The target was the uncharacterized protein YDL144C from Saccharomyces cerevisiae.

Target sequence: MSRILVIGAGGVGVITALSLWLKKESDVSLVVRSDYDRVLKHGYTIESCDYGRLEGWRPHHIYSSVEDAASAADNQGYNYIVVTTKNIIDGPVNSRVSNIIRPVLEKNKELHGPQLTTHILLVQNGIDIEKEIWAEFPREQYRYTVLSGIQLIGSTKIGSGHISQVGQDHLSCGAFDPQDAAAIQAANDFVRMYSNEGQNFVEFDPRVRYSRWKKLLYNAAINTSTALVGLDVPRCLEFGVNKKSTEIEVFHPAMREIIAIAASEGIIIEEEFITMFTEITRKKVFKPSMCVDCEKGQLMELEVILGNPIRIAKRNGVATPTLSILYNLLVLVQAKLKERKGLLKFDEKTATLVDE

Starting nanobody, numbered sequentially along the chain: QLQLVESGGGLVQAGGSLRLSCTASGSTEAMGWFRQGPGKEREFVAVISGSGGRTYYVDSVKGRFTISRDNAKNTLYLQMNSLKSEDTAVYYCAARGYEGWSFDYWGKGTRVTVSS

Predicted starting complex, target first:
């Protein structure tokens, strides 16, 4: 029976833990931070279009921190670490994925040495998200694989211990390194452990980098634009000049730039996806995840969605006029959010940042 | 490790044609062409998939350049037609390995000069 630690108890993380728990093939642990006491005492209330309504639900184990999960006296080592947190690489250092997972990797190594290969599944948006893991954990010292989870789900925490899932769960899981047989096996095993007899849609992804660049068309053009202006997709499209300027002058050029950047990395995305992603949410009156995060006062996944592709473009000599404008304006929005959170301080007497 | 050797560069008049070749020492996934003009940064030009079935070109060369490959010979080609003075550059062959990262393998380049 696989021991699985899910890190992040937002809408995605809780549904991930629930799906694994329902399959009854895994020992499921969840890290629950702000809601820990509430969930310990009363469990979760879950309203799911896939799994129905549950009251008082808990996975097999809950912890208030990753450190507590790693140091628990009954910890026998985790086979999978599933990271569902937002990846804010320009945020606090302790929020870096490598720092978040390090206590578990160290404990697994202490308990089992080379006998346990740790499967790190990143269920996070963006590109180049795996590179930090490879840089921080040398393969000669640690036994692990890095897996990609692309999850298309409409799941939200609507209150303390309350999860609402209105969009069906679609998960694509694969290996970041397509030559790593252990990673490929682990991804296929996770697909089986996550699958719930047609209640969700789960598949193995043989081309993880292609899938992430393709999803980036939507994230880099639409998530970013809606976050910048605070509007849902239908309003962005209808409010444009002649009801056309948003898609013609913003969405499509941004998506074409992503396609060019992916191509400069050897990943060819068909231009038909520009139309597909523009149309997929045209009639859906709700806000993409980055817009929602911004309105909640939460930091955005700005660097993995826009910063990383722009840095690749600069390295490869690809022009990104549309993405660069979006990025630089969103850097200011991110700074405003950081200031509100006390992570950035401006001295109004000198009109300068306070060095900290 | 994997080695790439370009050939076929030279001097050509504007409006003319030139064909570049790049021979790899082994099998590759995607392959591509980059170029660096005088006083400019290296820039992406075109890419072809490992199988050869899919291609992409930057707008400045679309319709004029054709990328192709012969996997039996481990050779990449760039057919350059309707050449312009702006196409003057050192052209670099690049290859992506099966690990799926970026273009990690590069040739030393072949010089193309387009005279008016």
């Amino acid at each position: 029976m696989s021991r699985i630690l899910v890190i992040g108890a937002g809408g995605v993380g809780v549904i991930t833990a629930l799906s694994l728990w329902l399959k009854k093939e895994s020992d499921v642990s969840l890290v629950v931070r702000s809601d820990y006491d509430r969930v310990l005492k009363h469990g979760y209330t879950i309203e799911s279009c896939d799994y129905g309504r549950l009251e008082g639900w808990r996975p097999h184990h809950i912890y208030s921190s990753v450190e507590d999960a790693a140091s628990a006296a009954d910890n026998q080592g985790y086979n999978y670490i599933v990271v569902t947190t937002k990846n804010i690489i320009d945020g606090p250092v302790n929020s870096r994925v490598s720092n978040i997972i390090r206590p578990v990797l160290e404990k697994n190594k202490e308990l089992h040495g080379p006998q346990l290969t740790t499967h790190i599944l990143l269920v996070q948006n963006g590109i180049d998200i795996e590179k930090e893991i490879w840089a921080e954990f040398p393969r000669e010292q640690y036994r692990y694989t890095v897996l990609s989870g692309i999850q298309l789900i409409g799941s939200t925490k609507i209150g303390s211990g309350h999860i609402s899932q209105v969009g069906q769960d679609h998960l694509s899981c694969g290996a970041f390194d397509p030559q790593d047989a252990a990673a490929i096996q682990a991804a296929n095993d996770f697909v089986r452990m996550y699958s719930n007899e047609g209640q969700n849609f789960v598949e193995f992804d043989p081309r993880v980098r292609y899938s992430r660049w393709k999803k980036l068309l939507y994230n880099a053009a639409i998530n970013t634009s809606t976050a910048l202006v605070g509007l849902d997709v239908p309003r962005c499209l209808e409010f444009g000049v002649n009801k056309k300027s948003t898609e013609i002058e913003v969405f499509h050029p941004a998506m074409r730039e992503i396609i060019a950047i992916a191509a400069s990395e050897g990943i060819i995305i068909e231009e038909e996806f520009i139309t597909m992603f523009t149309e997929i949410t045209r009639k859906k009156v709700f806000k993409p995840s980055m817009c929602v995060d911004c309105e909640k006062g939460q930091l955005m996944e700005l660097e993995v969605i826009l910063g990383n592709p722009i840095r690749i473009a600069k390295r490869n000599g690809v022009a990104t006029p549309t993405l660069s404008i979006l990025y630089n304006l969103l850097v200011l929005v991110q700074a405003k959010l950081k200031e509100r959170k006390g992570l950035l301080k401006f001295d109004e007497k000198t009109a300068t940042l306070v060095d900290e | 490790q994997l080695q790439l050797v370009e050939s076929g560069g030279g001097l050509v008049q504007a409006g003319g044609s030139l064909r570049l070749s790049c021979t790899a020492s082994g099998s590759t996934e995607a392959m591509g062409w980059f170029r660096q003009g005088p006083g400019k940064e290296r820039e992406f030009v075109a890419v072809i998939s490992g199988s050869g079935g899919r291609t992409y070109y930057v707008d400045s060369v679309k319709g004029r350049f054709t990328i192709s490959r012969d996997n039996a010979k481990n050779t990449l080609y760039l057919q350059m037609n309707s050449l312009k003075s702006e196409d003057t550059a050192v052209y670099y062959c690049a290859a992506r390995g099966y690990e799926g990262w970026s273009f990690d393998y590069w040739g030393k380049g072949t010089r193309v000069t387009v005279s008016s």

All structures and binding changes described here were predicted computationally, not observed experimentally.

## Step 1: A30S, R54K

In the A30S/R54K variant, predicted recognition of the target was about equal to that of the starting design, which remained the reference (the best design so far). In CDR1, S30 added a hydrogen bond to the backbone of target G266. In CDR2, K54 kept the salt bridge to target E270 and avoided the like charge of target R207, but lost a hydrogen bond to the target I268 backbone.

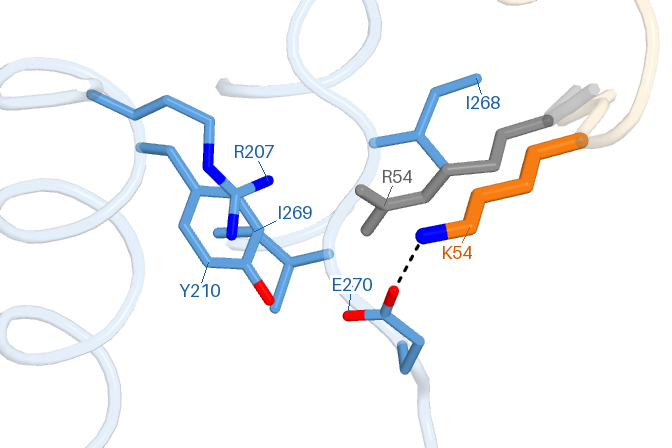
R54K, with the old side chain in gray, the new one in orange, and target R207, Y210, I268, I269 and E270 in blue. Each close-up shows one of several predicted models, with close polar atoms joined by dashes; the text counts only contacts that most of the models share.

## Step 2: T55E, R96D, F103H

T55E, R96D and F103H were evaluated together, and the result was a looser predicted binder than the reference. In CDR3, F103 had rested against target S264, E265 and G266, whereas the more polar histidine made no lasting contact. Binder W101 also left target W134. Lost aromatic packing was a plausible cause, although no mutation was isolated.

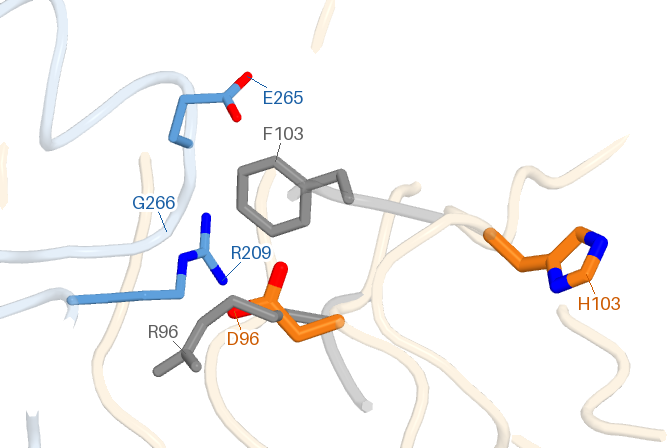
F103H and R96D with target R209, E265 and G266, the old binder superposed on the new pose.

## Step 3: S27F, A30S, R54K

S27F, A30S and R54K, when placed in the reference, shifted predicted binding slightly for the worse. Only S27F distinguished this variant from that of step 1. Neither residue at this CDR1 position steadily touched the target, so the contacts did not explain the decline.

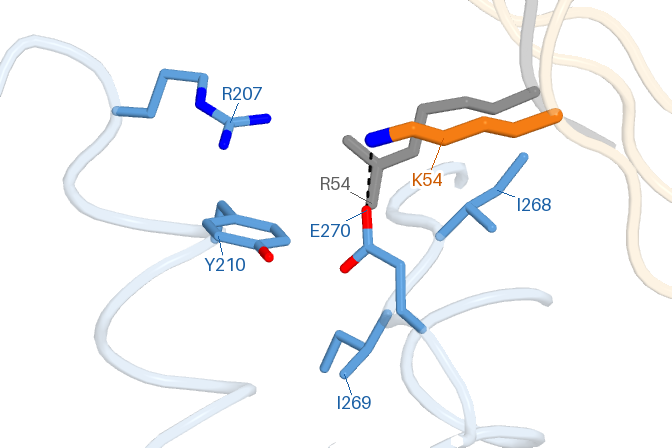
R54K with target R207, Y210, I268, I269 and E270.

## Step 4: S49N, G50P, R54K

The S49N/G50P/R54K change seemed to help predicted binding slightly, and this variant became the reference. Binder K54 behaved as before, N49 only grazed target I268, and P50 made no lasting contact. Proline may have stiffened CDR2, but no new contact accounted for the gain.

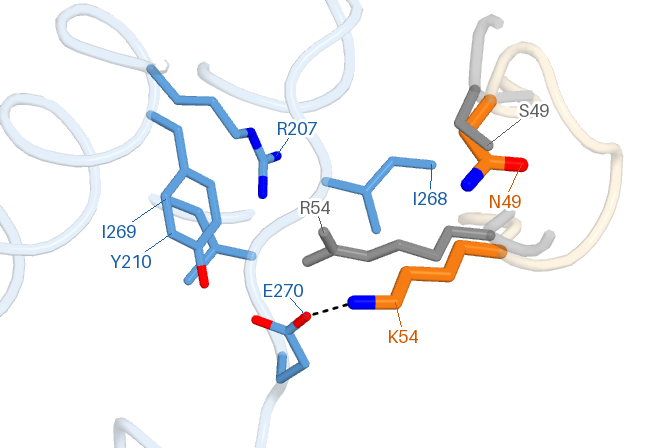
R54K and S49N with target R207, Y210, I268, I269 and E270.

## Step 5: N49S, P50G, A95R

In the N49S/P50G/A95R variant, predicted recognition was far poorer than in the reference, and the binder could not be placed reliably. Earlier designs had docked with S49 and G50, so suspicion fell on A95R. Binder A95, at the base of CDR3, had no stable target contact, and a long charged side chain there may have disturbed the loop's support.

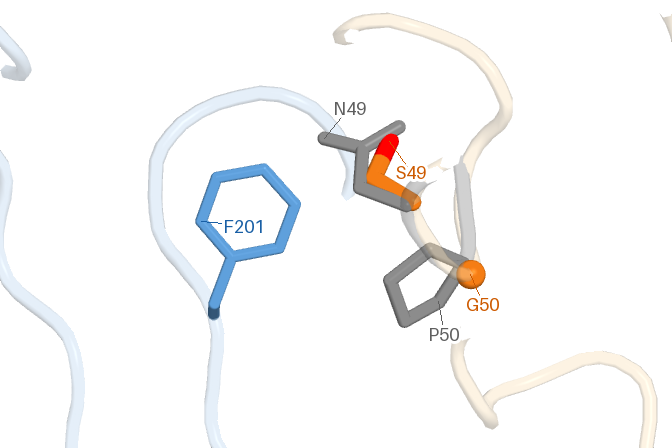
N49S and P50G with target F201, the old binder superposed on the new pose.

## Step 6: V47I, Y98T

Evaluation of V47I with Y98T gave a far looser predicted binder than the reference, with no dependable binding mode. Binder V47 had sat against target A263 and I268, while Y98 in CDR3 only brushed target Q179. Isoleucine may have crowded a snug hydrophobic site, or threonine may have altered the loop.

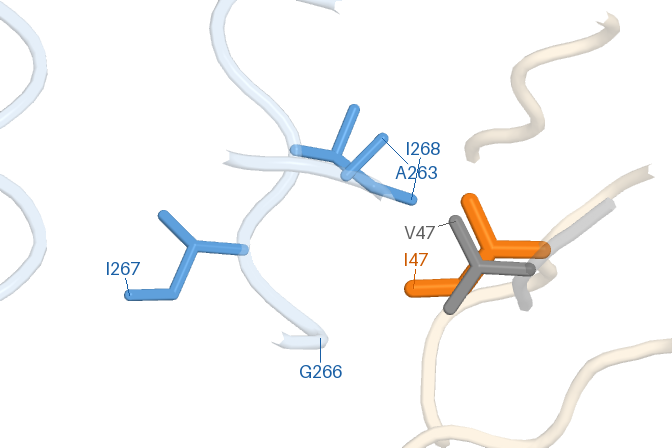
V47I with target A263, G266, I267 and I268.

## Step 7: V47D, Y56L, Y98Q

V47D, Y56L and Y98Q, introduced into the reference, shifted predicted binding sharply for the worse and left the pose uncertain. Binder V47 and Y56, flanking the CDR2 loop, had together covered target I259, A260, A263 and I268. Burying a carboxylate on this nonpolar patch and removing a ring from it were both likely costs, though neither was separated from Y98Q.

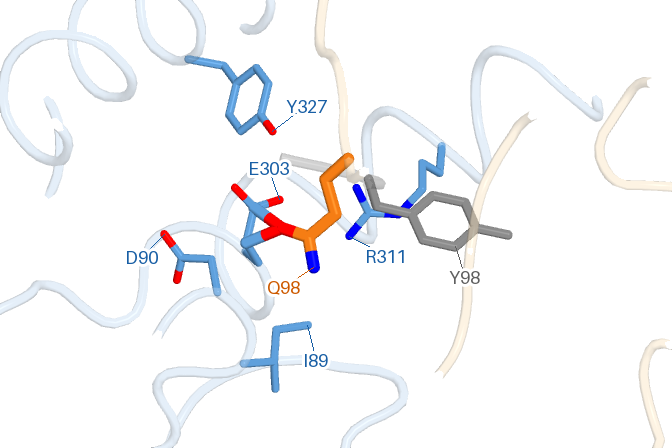
Y98Q with target I89, D90, E303, R311 and Y327, the old binder superposed on the new pose.

## Step 8: A30S, N49S, P50G, E99S

The A30S/N49S/P50G/E99S change appeared to help predicted binding. The new reference thus carried A30S, R54K and E99S relative to the start. Binder S30 again hydrogen-bonded to the target G266 backbone, and S99 settled against target Q179, which glutamate had scarcely reached. Only E99S separated this design from the neutral variant of step 1, suggesting a benefit from removing negative charge near target D177.

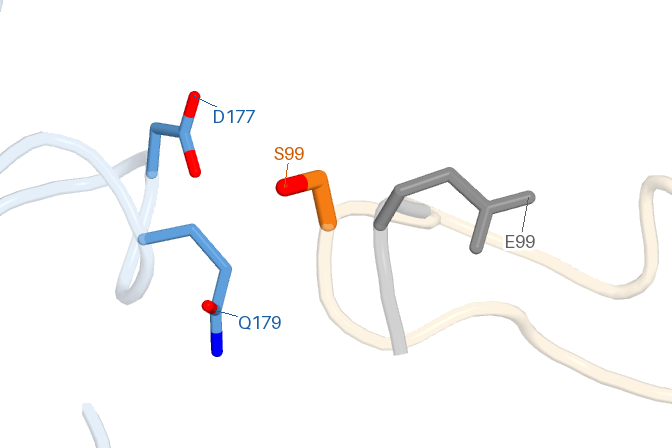
E99S with target D177 and Q179.

## Step 9: T55W, W101R, S102E

In the T55W/W101R/S102E variant, predicted recognition roughly equaled that of the reference, which was retained. In CDR3, R101 gave up part of tryptophan's broad packing and formed a salt bridge with target D177, while E102 paired with target K131. These gains may have been offset by repulsion, since R101 lay near target R139 and R209, and E102 near target E265. Binder position 55 stayed peripheral.

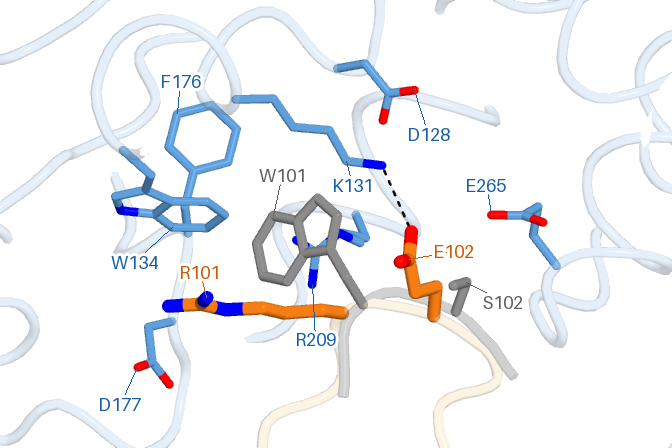
W101R and S102E with target D128, K131, W134, F176, D177, R209 and E265.

## Step 10: S27D, G50D, S99R, W101R

S27D, G50D, S99R and W101R were assessed together, giving a slightly tighter predicted binder that became the reference. Binder R99 formed a salt bridge with target D177, and R101 with target D128, while neither new aspartate engaged the target. Charge pairing may have helped, tempered by the lost tryptophan packing and the closeness of R101 to target K131 and R209.

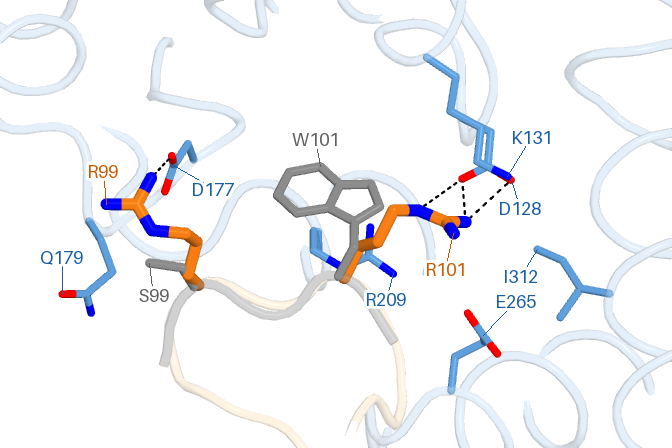
W101R and S99R with target D128, K131, D177, Q179, R209, E265 and I312.

## Step 11: D50S, R99S

D50S and R99S, when placed in the reference, left predicted binding about where it was and were not adopted. Binder S99 replaced the salt bridge to target D177 with a hydrogen bond and still touched target Q179, so a positive charge appeared dispensable there. Binder position 50 remained without stable contacts.

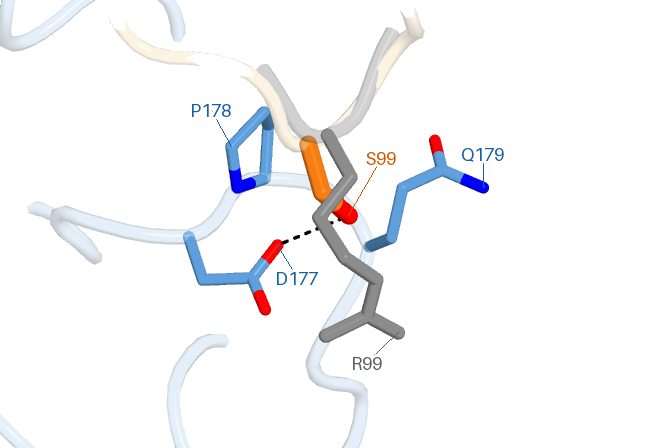
R99S with target D177, P178 and Q179.

## Step 12: D27S, R99Y

The D27S/R99Y change seemed to hurt predicted binding slightly. Binder Y99 lay against target P178 and Q179 but made no polar interaction with target D177, and neighboring binder Y98 lost its contact with Q179. A bulky ring may have suited this polar loop less well, although the noncontacting D27S could also have contributed.

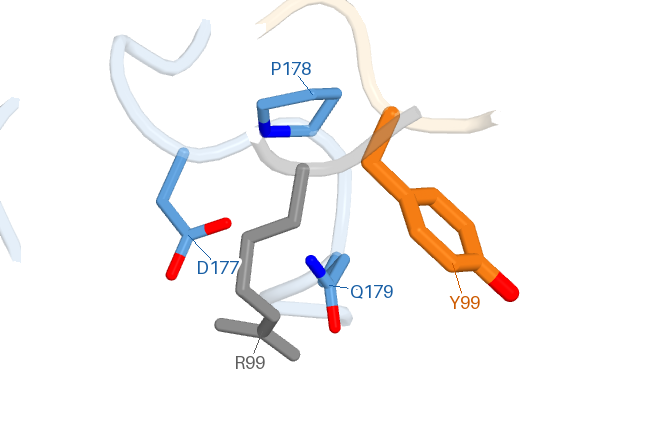
R99Y with target D177, P178 and Q179.

## Step 13: R99S

In the R99S variant, predicted recognition was slightly improved, and it became the reference. Binder S99 hydrogen-bonded to target D177, while R101 lost its backbone hydrogen bond to target R209 and formed salt bridges with target D128 and E130. Serine may have satisfied D177 at less conformational cost than a flexible arginine. The step 11 variant differed only by D50S, hinting at a small benefit from binder D50 that direct contacts did not explain.

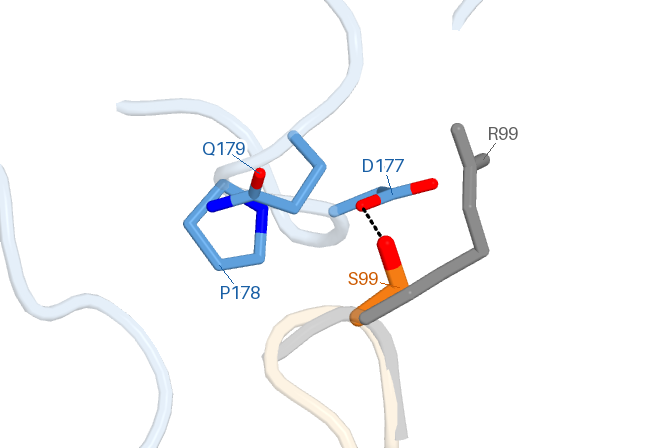
R99S with target D177, P178 and Q179.

## Step 14: D27S, E29D, Y98W

Evaluation of D27S, E29D and Y98W gave a binder predicted to be about as tight as the reference, which was kept. Binder W98 leaned on target Q179 as tyrosine had, and the shorter D29 lost only a glancing contact with target G266. A new hydrogen bond from binder R96 to the target E265 backbone brought no net gain.

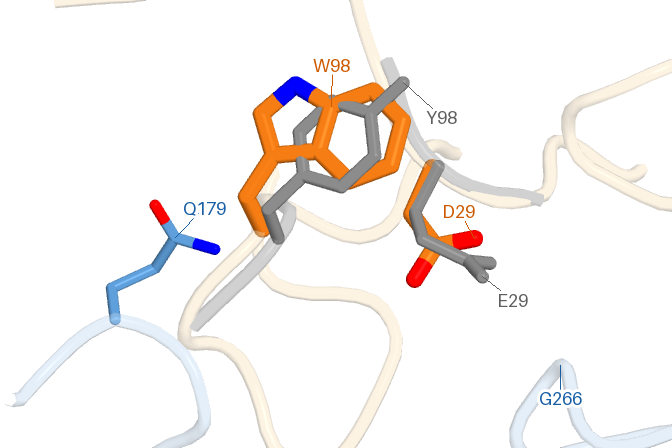
Y98W and E29D with target Q179 and G266.

## Step 15: D27S, Y98W

D27S and Y98W, introduced into the reference, left predicted binding essentially unchanged and were not carried forward. The larger ring again found no partner beyond target Q179. Comparison with step 14 suggested that the length of the acidic side chain at binder position 29 mattered little.

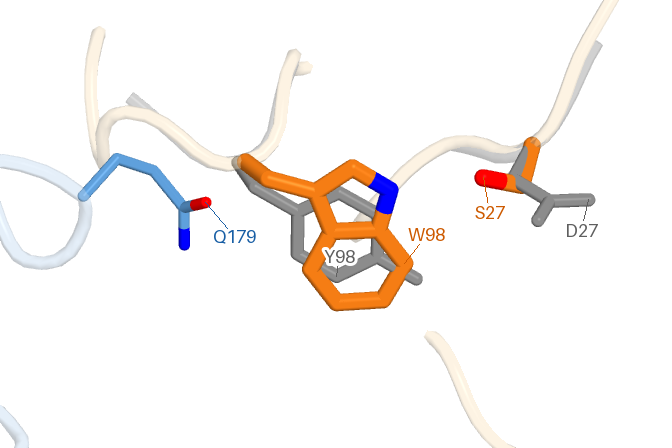
Y98W and D27S with target Q179.

## Step 16: D27S, S30T

The D27S/S30T change appeared to hurt predicted binding slightly. Binder T30 preserved serine's packing and hydrogen bond with target G266, and position 27 still had no lasting contact. The contacts therefore offered no explanation for the small loss.

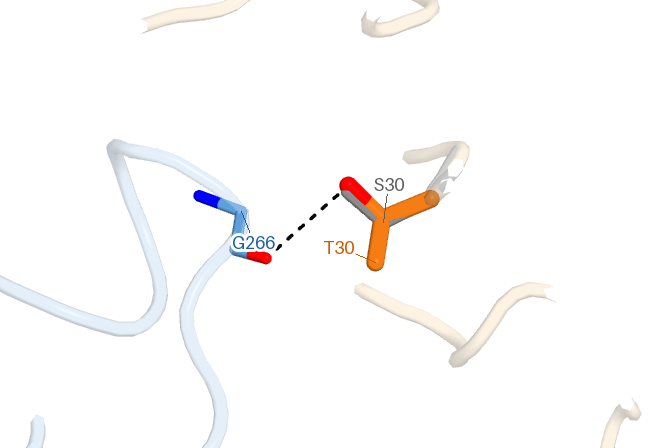
S30T with target G266.

## Step 17: S99M, R101L

In the S99M/R101L variant, predicted recognition was far poorer than in the reference, and no reliable complex emerged. These nonpolar side chains could reproduce neither the hydrogen bond from binder S99 to target D177 nor the salt bridges from binder R101 to target D128 and E130. CDR3 probably lost its polar anchoring, though each mutation's share was unresolved.

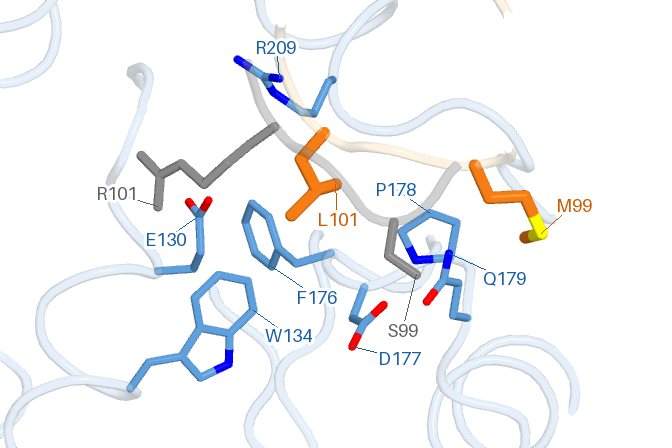
R101L and S99M with target E130, W134, F176, D177, P178, Q179 and R209.

## Final design and target preferences

The best design was that of step 13, carrying S27D, A30S, G50D, R54K, E99S and W101R. It was predicted to bind far better than the starting nanobody, with a confidently modelled interface.

Final sequence: QLQLVESGGGLVQAGGSLRLSCTASGDTESMGWFRQGPGKEREFVAVISDSGGKTYYVDSVKGRFTISRDNAKNTLYLQMNSLKSEDTAVYYCAARGYSGRSFDYWGKGTRVTVSS

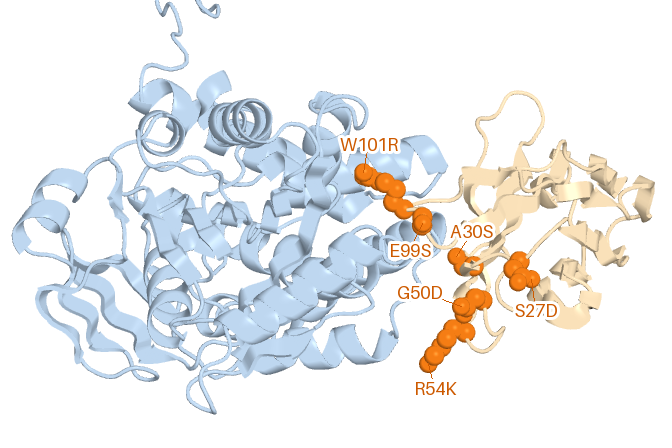
The final complex, with the target in pale blue, the binder in pale orange and side chains that differ from the start as orange spheres.

The predictions favored keeping a hydrophobic core over the target surface from I259 to I268, supplied by binder F44, V47, Y56 and F103. Framework residues F34, E43 and F44 extended the binder's footprint to target N316 through V318. At the rim, the favored design used serine at binder position 30 to reach the target G266 backbone and a positive side chain at 54 to pair with target E270.

In the binder's CDR3, the predictions favored an aromatic residue at 98 against target Q179 and a small hydrogen-bond donor at 99 beside target D177. Binder position 101 accepted either tryptophan, which packed broadly, or arginine, which reached target D128 and E130.

They disfavored glutamate at binder position 99 and, within combined mutations, a bulky charge at 95, replacement of V47, Y56 or F103, loss of the ring at 98, and nonpolar aliphatic side chains at 99 and 101.